The target was a DinB-like domain-containing protein from Cytophagaceae, with the sequence: MLNDTRLLADHLAQVHDLVDSPAFDRNSPDNGPWKTEFAQLISRVHSLLLLADLIDKRVDFRQGVGVNGKVQDITSLVNWMHDRMPAVSSEPAEQLPGNRLNRYFNAGTGRFANGCLFTVEFDSELAFFIDDQRIYLNRQIRRAVSEAEEAIQSHARHNL

The starting design was a 76-residue minibinder: MSEFKREIKRKLEELLASLDLGSMSDEEILEAVKDYLDEILEGYYVTPVLVHGNRLQVHIEDKEGEEITVNVKFKR

Co-folded model of the target and the binder:
């Protein structure tokens, strides 16, 4: 991808289309394609952030990131969600005692199916959850894409 | 699906009307709602969310991953 300007441009276009997907609109149907679209978004953003890391331009902000032993910044958060996504997307509900893939549009306090409390901090922000990990569409995903895109395109101009 | 959603909304309105909401914390309300919904919706994954302390938003998912969202406004 770094060595092919067309492949990079195609990948970036796909990321932008997914970030702006109508599946993530507040008025999208309950059973709309948002789970499929989010899985694709995480996969594409994961690849983008790994590419930025590969060129020594890791996107490493921590704002809104639930830092723990495995999750240290936005890149490791997305990596963790990517690794977790197959299980939450395909496993029977009875085999998942943890949290499932969820989305929330309003600030509030909730209780996951497993009984754990959680919070969403912002009213005008879409929050996604896998288990107890949260990612915000605008404050985190869009920011990460913007930072990674700037770094990768700058690198491509100077090294291709 | 529309009928199911309306029935859940009605049941939640009845539950909330039966609670002394003014004396309850957000966590206590969520616990009461979760316990109730787990009892009446066996086989579903139920996630109540308290929005601004006066709106109950409940996400309901079945074993096939089909989901609905029910919203109920109330006063404390």

The site comprised the target's strand residues Tyr104, Gly108 through Phe112, Leu117 and Phe118, with nearby loop residues including Asp30, Ala107 and Ala113. The binder met it mainly through its first strand and second helix. All structures and binding effects described here were computed, and none was measured. Each design was compared with the template, the best sequence up to that point.

Introducing leucine in place of Val49 and threonine in place of Leu50 greatly lowered the binder's predicted affinity. Val49 had rested on the target's Tyr104, Gly108 and Gly110, while Leu50 made a backbone hydrogen bond with Thr109. The new design had no reliable pose, so either replacement might have disturbed this strand pairing. Neither was kept.

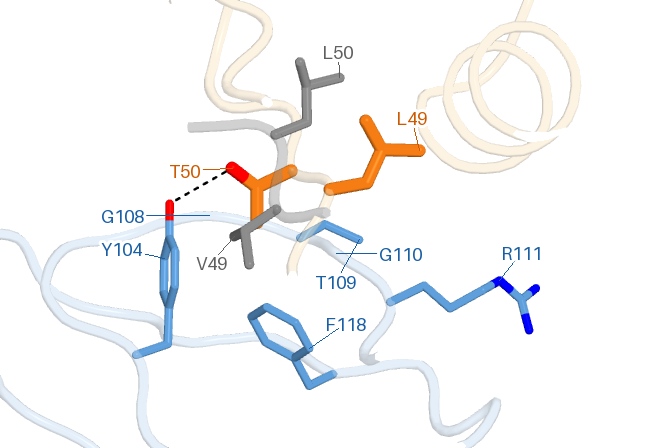
Leucine in place of Val49 and threonine in place of Leu50 near the target's Tyr104 and Gly108 through Arg111, with old side chains gray, new ones orange and target residues blue. Only one of the repeated predictions is pictured each time, with dashes for its possible hydrogen bonds; the text counts only contacts that most of the models share.

Introducing arginine in place of Lys11 and isoleucine in place of Val49 increased the predicted affinity. Position 11, in the first helix, made no lasting target contact either way. Ile49 retained valine's contacts and also reached the target's Thr109 and Phe118. Its extra carbon probably filled the surface better, although the replacements were not tested separately. This design became the template.

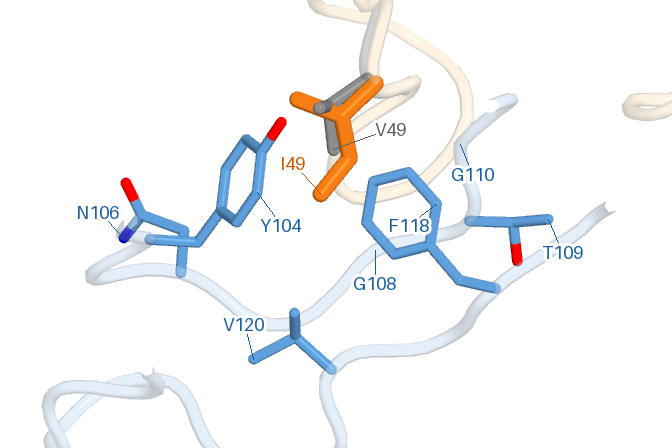
Isoleucine in place of Val49, with the target's Tyr104, Gly108, Thr109, Gly110 and Phe118.

Consider next lysine in place of Tyr45 and tyrosine in place of Pro48, which were predicted to hurt binding severely. Tyr45 had lain against the target's Pro97, Arg100 and Ala113, and Pro48 against Arg111, to which it also made a backbone hydrogen bond. No dependable pose emerged. A positive charge near Arg100 or a bulky ring at the strand pairing could have been responsible, and the template stood.

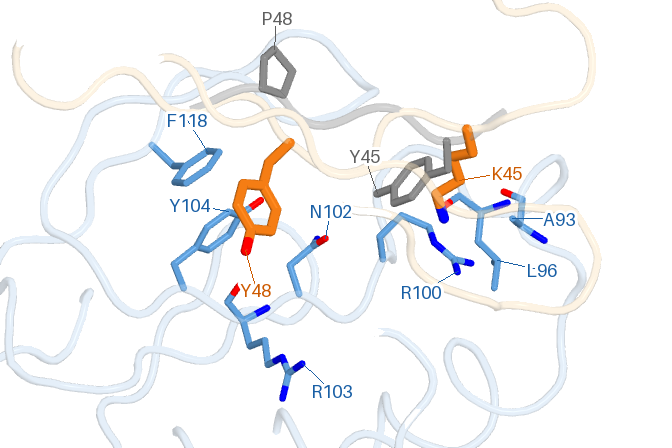
Lysine in place of Tyr45 and tyrosine in place of Pro48, overlaid on the template's pose with the target's Arg100, Tyr104 and Phe118.

Engineered into the template, valine in place of Leu50 tightened predicted binding. The pose shifted, and position 50 exchanged its backbone bond to the target's Thr109 for packing against Tyr104 and Gly108. The binder's Pro48 also reached Tyr104, and its Thr47 took over contact with Ala113 from Lys34 and Tyr45, including a hydrogen bond to the backbone. The strand appeared to have slid, seating a small, branched side chain where the side-chain-free glycine left room. This design became the template.

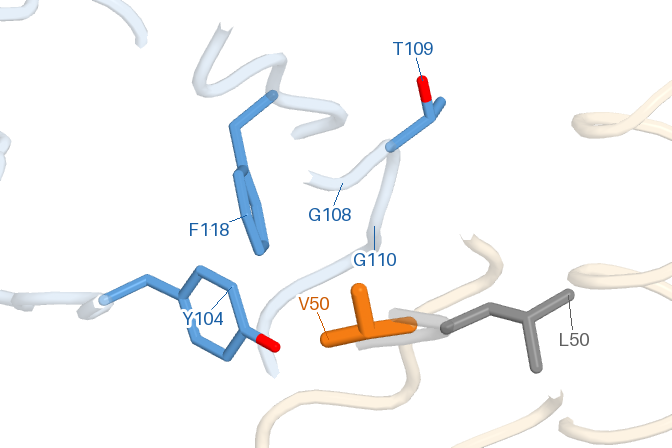
Valine in place of Leu50, with the target's Tyr104, Gly108, Thr109, Gly110 and Phe118.

With alanine in place of Glu27 and isoleucine in place of Val50, the binder was predicted to bind far less readily. Glu27, in the second helix, had touched the target's Leu117, and Val50 had sat against Tyr104 and Gly108. The design could not be placed with confidence. Lost helix packing and crowding at position 50 were both plausible causes, and both replacements were dropped.

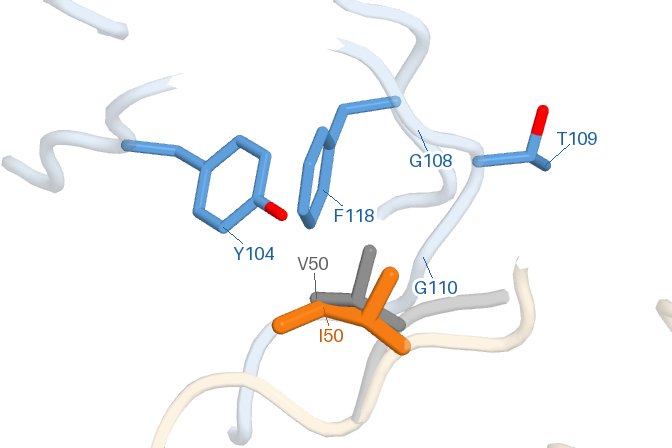
Isoleucine in place of Val50, beside the target's Tyr104, Gly108 and Phe118.

Introducing glutamine in place of Asp26 lowered the predicted affinity. Both side chains only grazed the target's Thr109 from the second helix, so the contacts did not explain the decline. Asp26 stayed in the template.

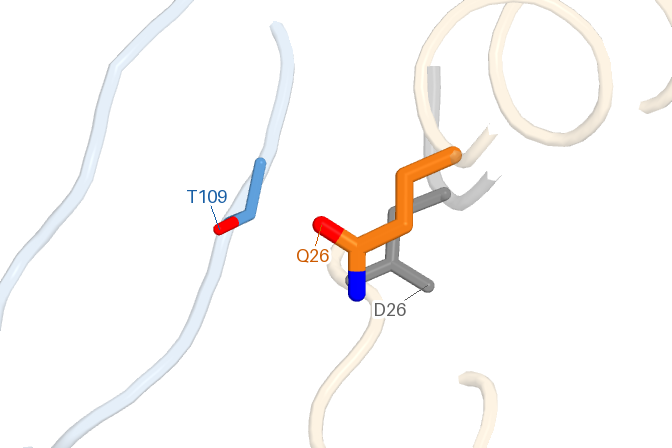
Glutamine in place of Asp26, with the target's Thr109.

Introducing isoleucine in place of Val50 and leucine in place of Glu67 sharply decreased the predicted affinity, and no credible pose remained. Glu67, in the third strand, had scarcely met the target's Asp30. Because both designs containing Ile50 had fared badly, a tight fit against the target's Tyr104 and Gly108 seemed the likelier explanation, though isoleucine was never tried there alone. The template was retained.

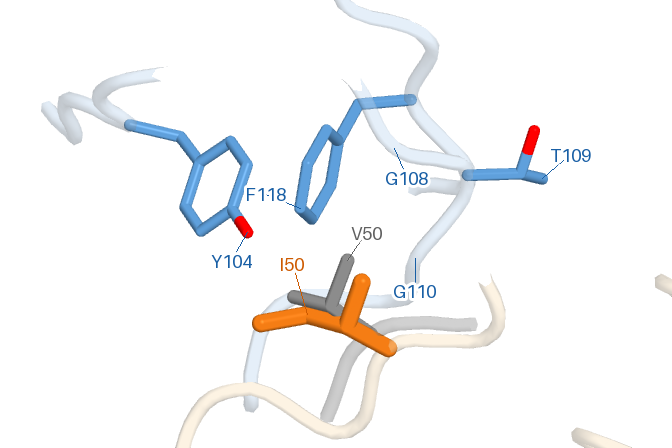
Isoleucine in place of Val50, shown with the target's Tyr104 and Gly108 through Gly110.

Take now leucine in place of Asp26 and alanine in place of Lys34, which were predicted to help binding. Leu26 settled against the target's Thr109, Ala34 kept lysine's contact with Arg111, and the binder's Tyr45 regained Ala113. Leucine could cover threonine's methyl group, while alanine removed a positive charge beside an arginine. Either might have supplied the gain, and both entered the template.

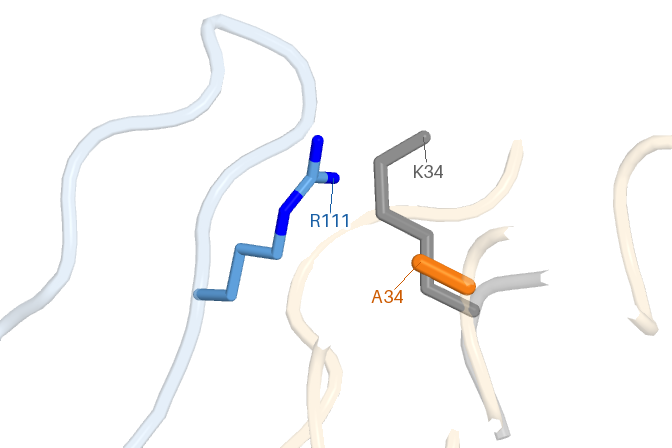
Alanine in place of Lys34, with the target's Arg111.

Engineered into the template, methionine in place of Leu26 roughly preserved predicted binding. The flexible methionine only brushed the target's Thr109, which suggested that leucine's closer packing was not essential. Leu26 was kept.

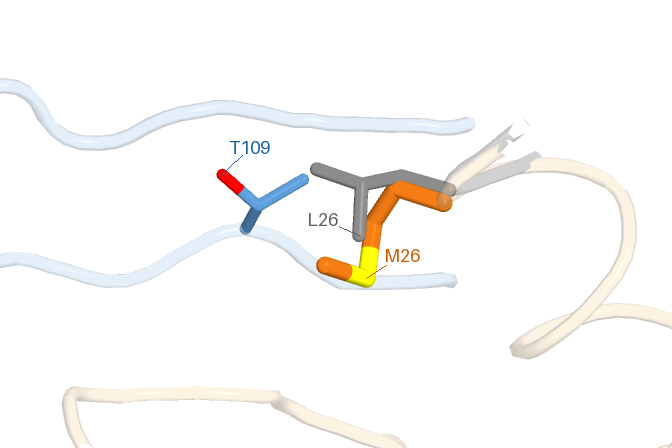
Methionine in place of Leu26, with the target's Thr109.

Given glutamine in place of Leu30 and tryptophan in place of His59, the binder was expected to bind much less readily. Leu30 had covered the target's Thr109 and Gly110, whereas His59, in the second strand, had hardly reached Tyr104. The pose became uncertain. A polar amide might have suited leucine's close-packed position poorly, or tryptophan might have been too large, and neither was adopted.

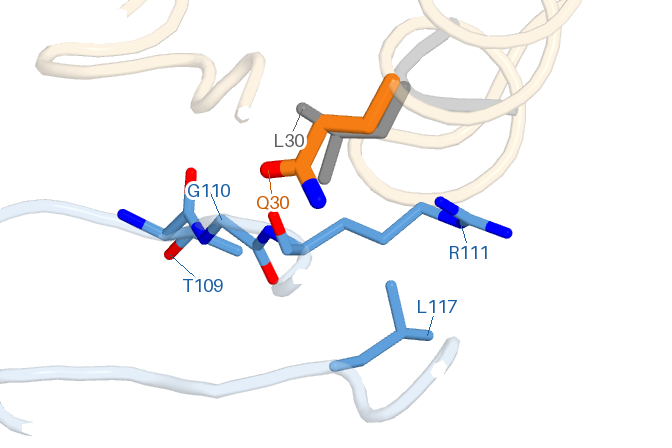
Glutamine in place of Leu30, overlaid on the template's pose with the target's Thr109, Gly110, Arg111 and Leu117.

Introducing glutamine in place of Thr47 and aspartate in place of Val50 greatly lowered the predicted affinity. Gln47 lost threonine's packing and hydrogen bond with the target's Ala113. Asp50 hydrogen-bonded to Tyr104 but left Gly108, while the binder's Gln57 lost its own bond to Tyr104 and His52 left Ala107. The new bond apparently could not repay these losses and the probable cost of partly burying a charge. The template stood.

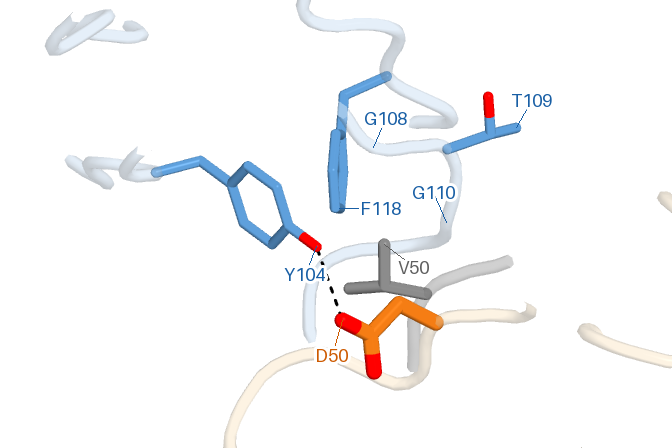
Aspartate in place of Val50, with the target's Tyr104, Gly108 and Phe118.

Introducing glutamine in place of Glu31 and valine in place of Thr47 markedly decreased the predicted affinity. Neutral Gln31, in the second helix, gave up glutamate's salt bridge to the target's Arg111. Valine has threonine's shape without its hydroxyl, and it lost the bond to Ala113, touching Gln95 instead. The binder's Tyr45 and His52 lost contacts too. Either missing polar interaction could have mattered, and the design was set aside.

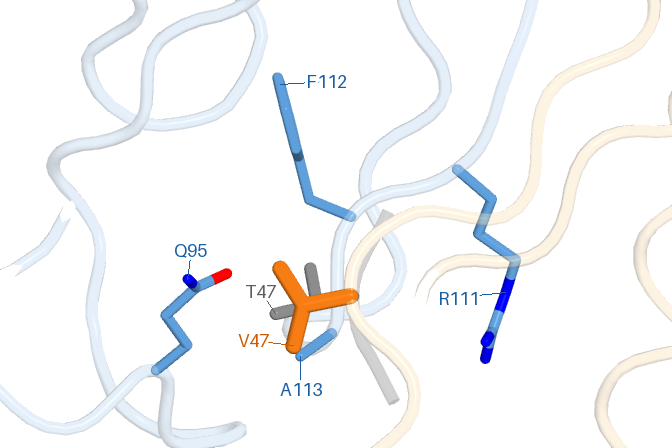
Valine in place of Thr47, with the target's Gln95, Arg111, Phe112 and Ala113.

Turn to glycine in place of Leu30, which was predicted to hurt binding badly and gave no trustworthy pose. This lone replacement removed the side chain covering the target's Thr109 and Gly110. Glycine also tends to destabilize helices, so leucine may have supported both the interface and the fold. It remained in the template.

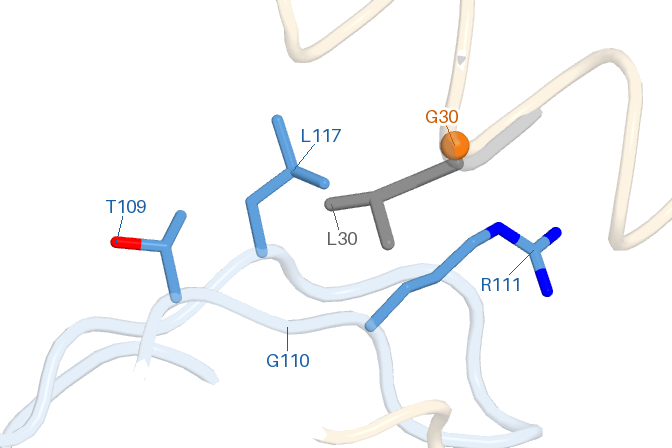
Glycine in place of Leu30, overlaid on the template's pose with the target's Thr109, Gly110, Arg111 and Leu117.

Engineered into the template, serine in place of Thr47 and phenylalanine in place of Glu67 left predicted binding about the same. Ser47 kept the hydrogen bond to the backbone of the target's Ala113 and also touched Phe112. Phe67 lay against the target's Asp30, as glutamate had, and reached Asn31. Set beside the glutamine and valine designs, this suggested that position 47 needed a short side chain with a hydroxyl. The template was unchanged.

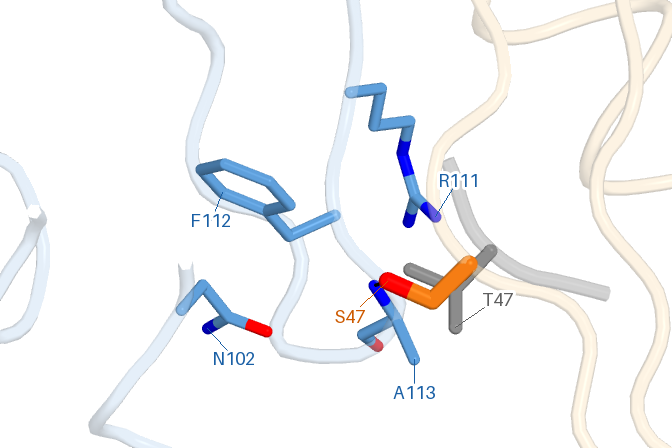
Serine in place of Thr47, with the target's Arg111, Phe112 and Ala113.

Carrying valine in place of Ile49 and leucine in place of Val51, the binder was predicted to bind far less readily. In the template, Ile49 and Val51 made backbone hydrogen bonds with the target's Arg111 and Thr109, respectively, and both bonds disappeared. Val49 returned to the target's Tyr104, Gly108 and Gly110, while Leu51 only skimmed the surface and the binder's Leu26, His52 and Gln57 lost contacts. The strand seemed to have slipped back toward its original alignment, and neither replacement was kept.

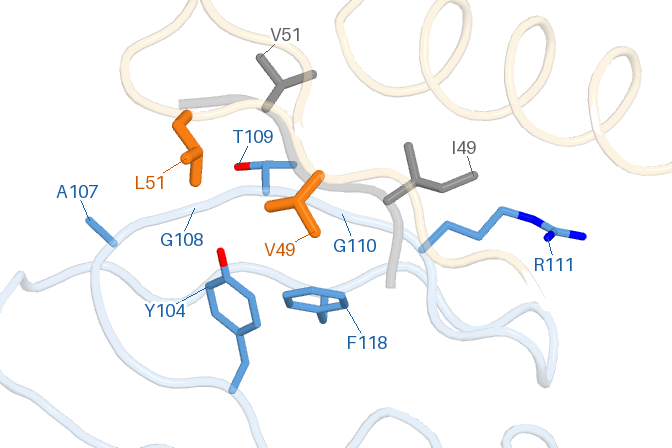
Valine in place of Ile49 and leucine in place of Val51, with the target's Tyr104 and Ala107 through Arg111.

Introducing valine in place of Ile49 and glutamate in place of Val50 steeply lowered the predicted affinity, leaving no convincing pose. Ile49 had paired with the target's Arg111, and Val50 had nestled against Tyr104 and Gly108. As with aspartate, a charge probably suited that spot poorly, although Val49 might also have contributed. The template again stood.

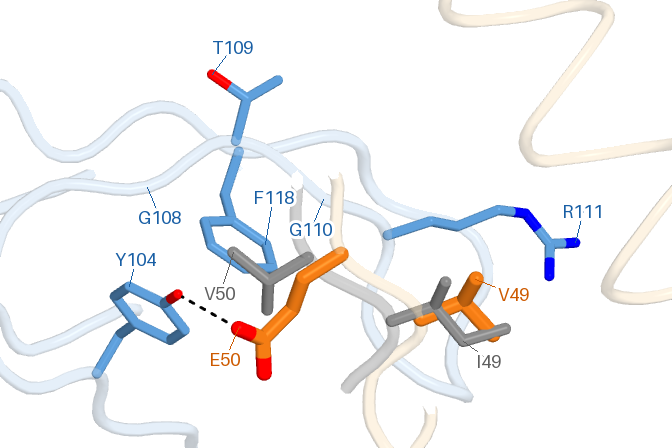
Glutamate in place of Val50 and valine in place of Ile49, with the target's Tyr104, Gly108 through Arg111 and Phe118.

The best design overall carried Arg11, Leu26, Ala34, Ile49 and Val50. It had a confidently modelled interface and was predicted to bind far better than the starting design. Its sequence was: MSEFKREIKRRLEELLASLDLGSMSLEEILEAVADYLDEILEGYYVTPIVVHGNRLQVHIEDKEGEEITVNVKFKR

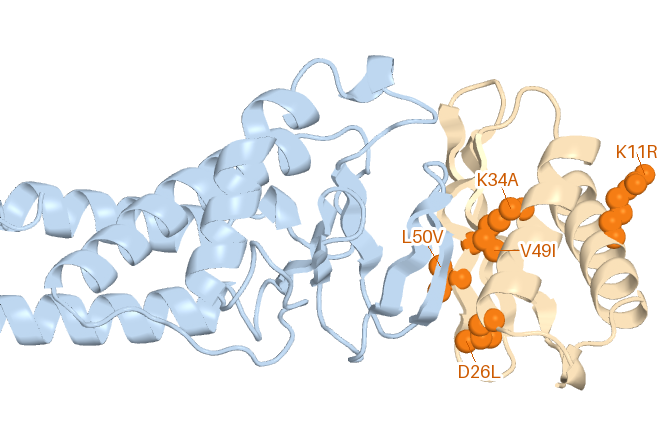
The final complex, with the target pale blue, the binder pale orange and the side chains that differ from the start shown as orange spheres.

The predictions favored a binder strand paired with the target's Thr109 and Arg111 through the backbones of Val51 and Ile49. Along that strand, they favored compact, nonpolar Val50 against the target's Tyr104 and Gly108, Pro48 against its aromatic residues, and threonine or serine at position 47 to bond with Ala113. On the binder's helix, they favored Leu30 over the target's Thr109 and Gly110, acidic Glu31 and small Ala34 beside Arg111, and leucine or methionine at position 26. Binder position 67 appeared more tolerant.

The models argued against removing the binder's Leu30 side chain. With less certainty, because these replacements came in pairs, they also disfavored larger or charged residues at position 50, loss of the hydroxyl at 47 or the charge at 31, and replacements at 48, 49 or 51 that could unsettle the strand pairing.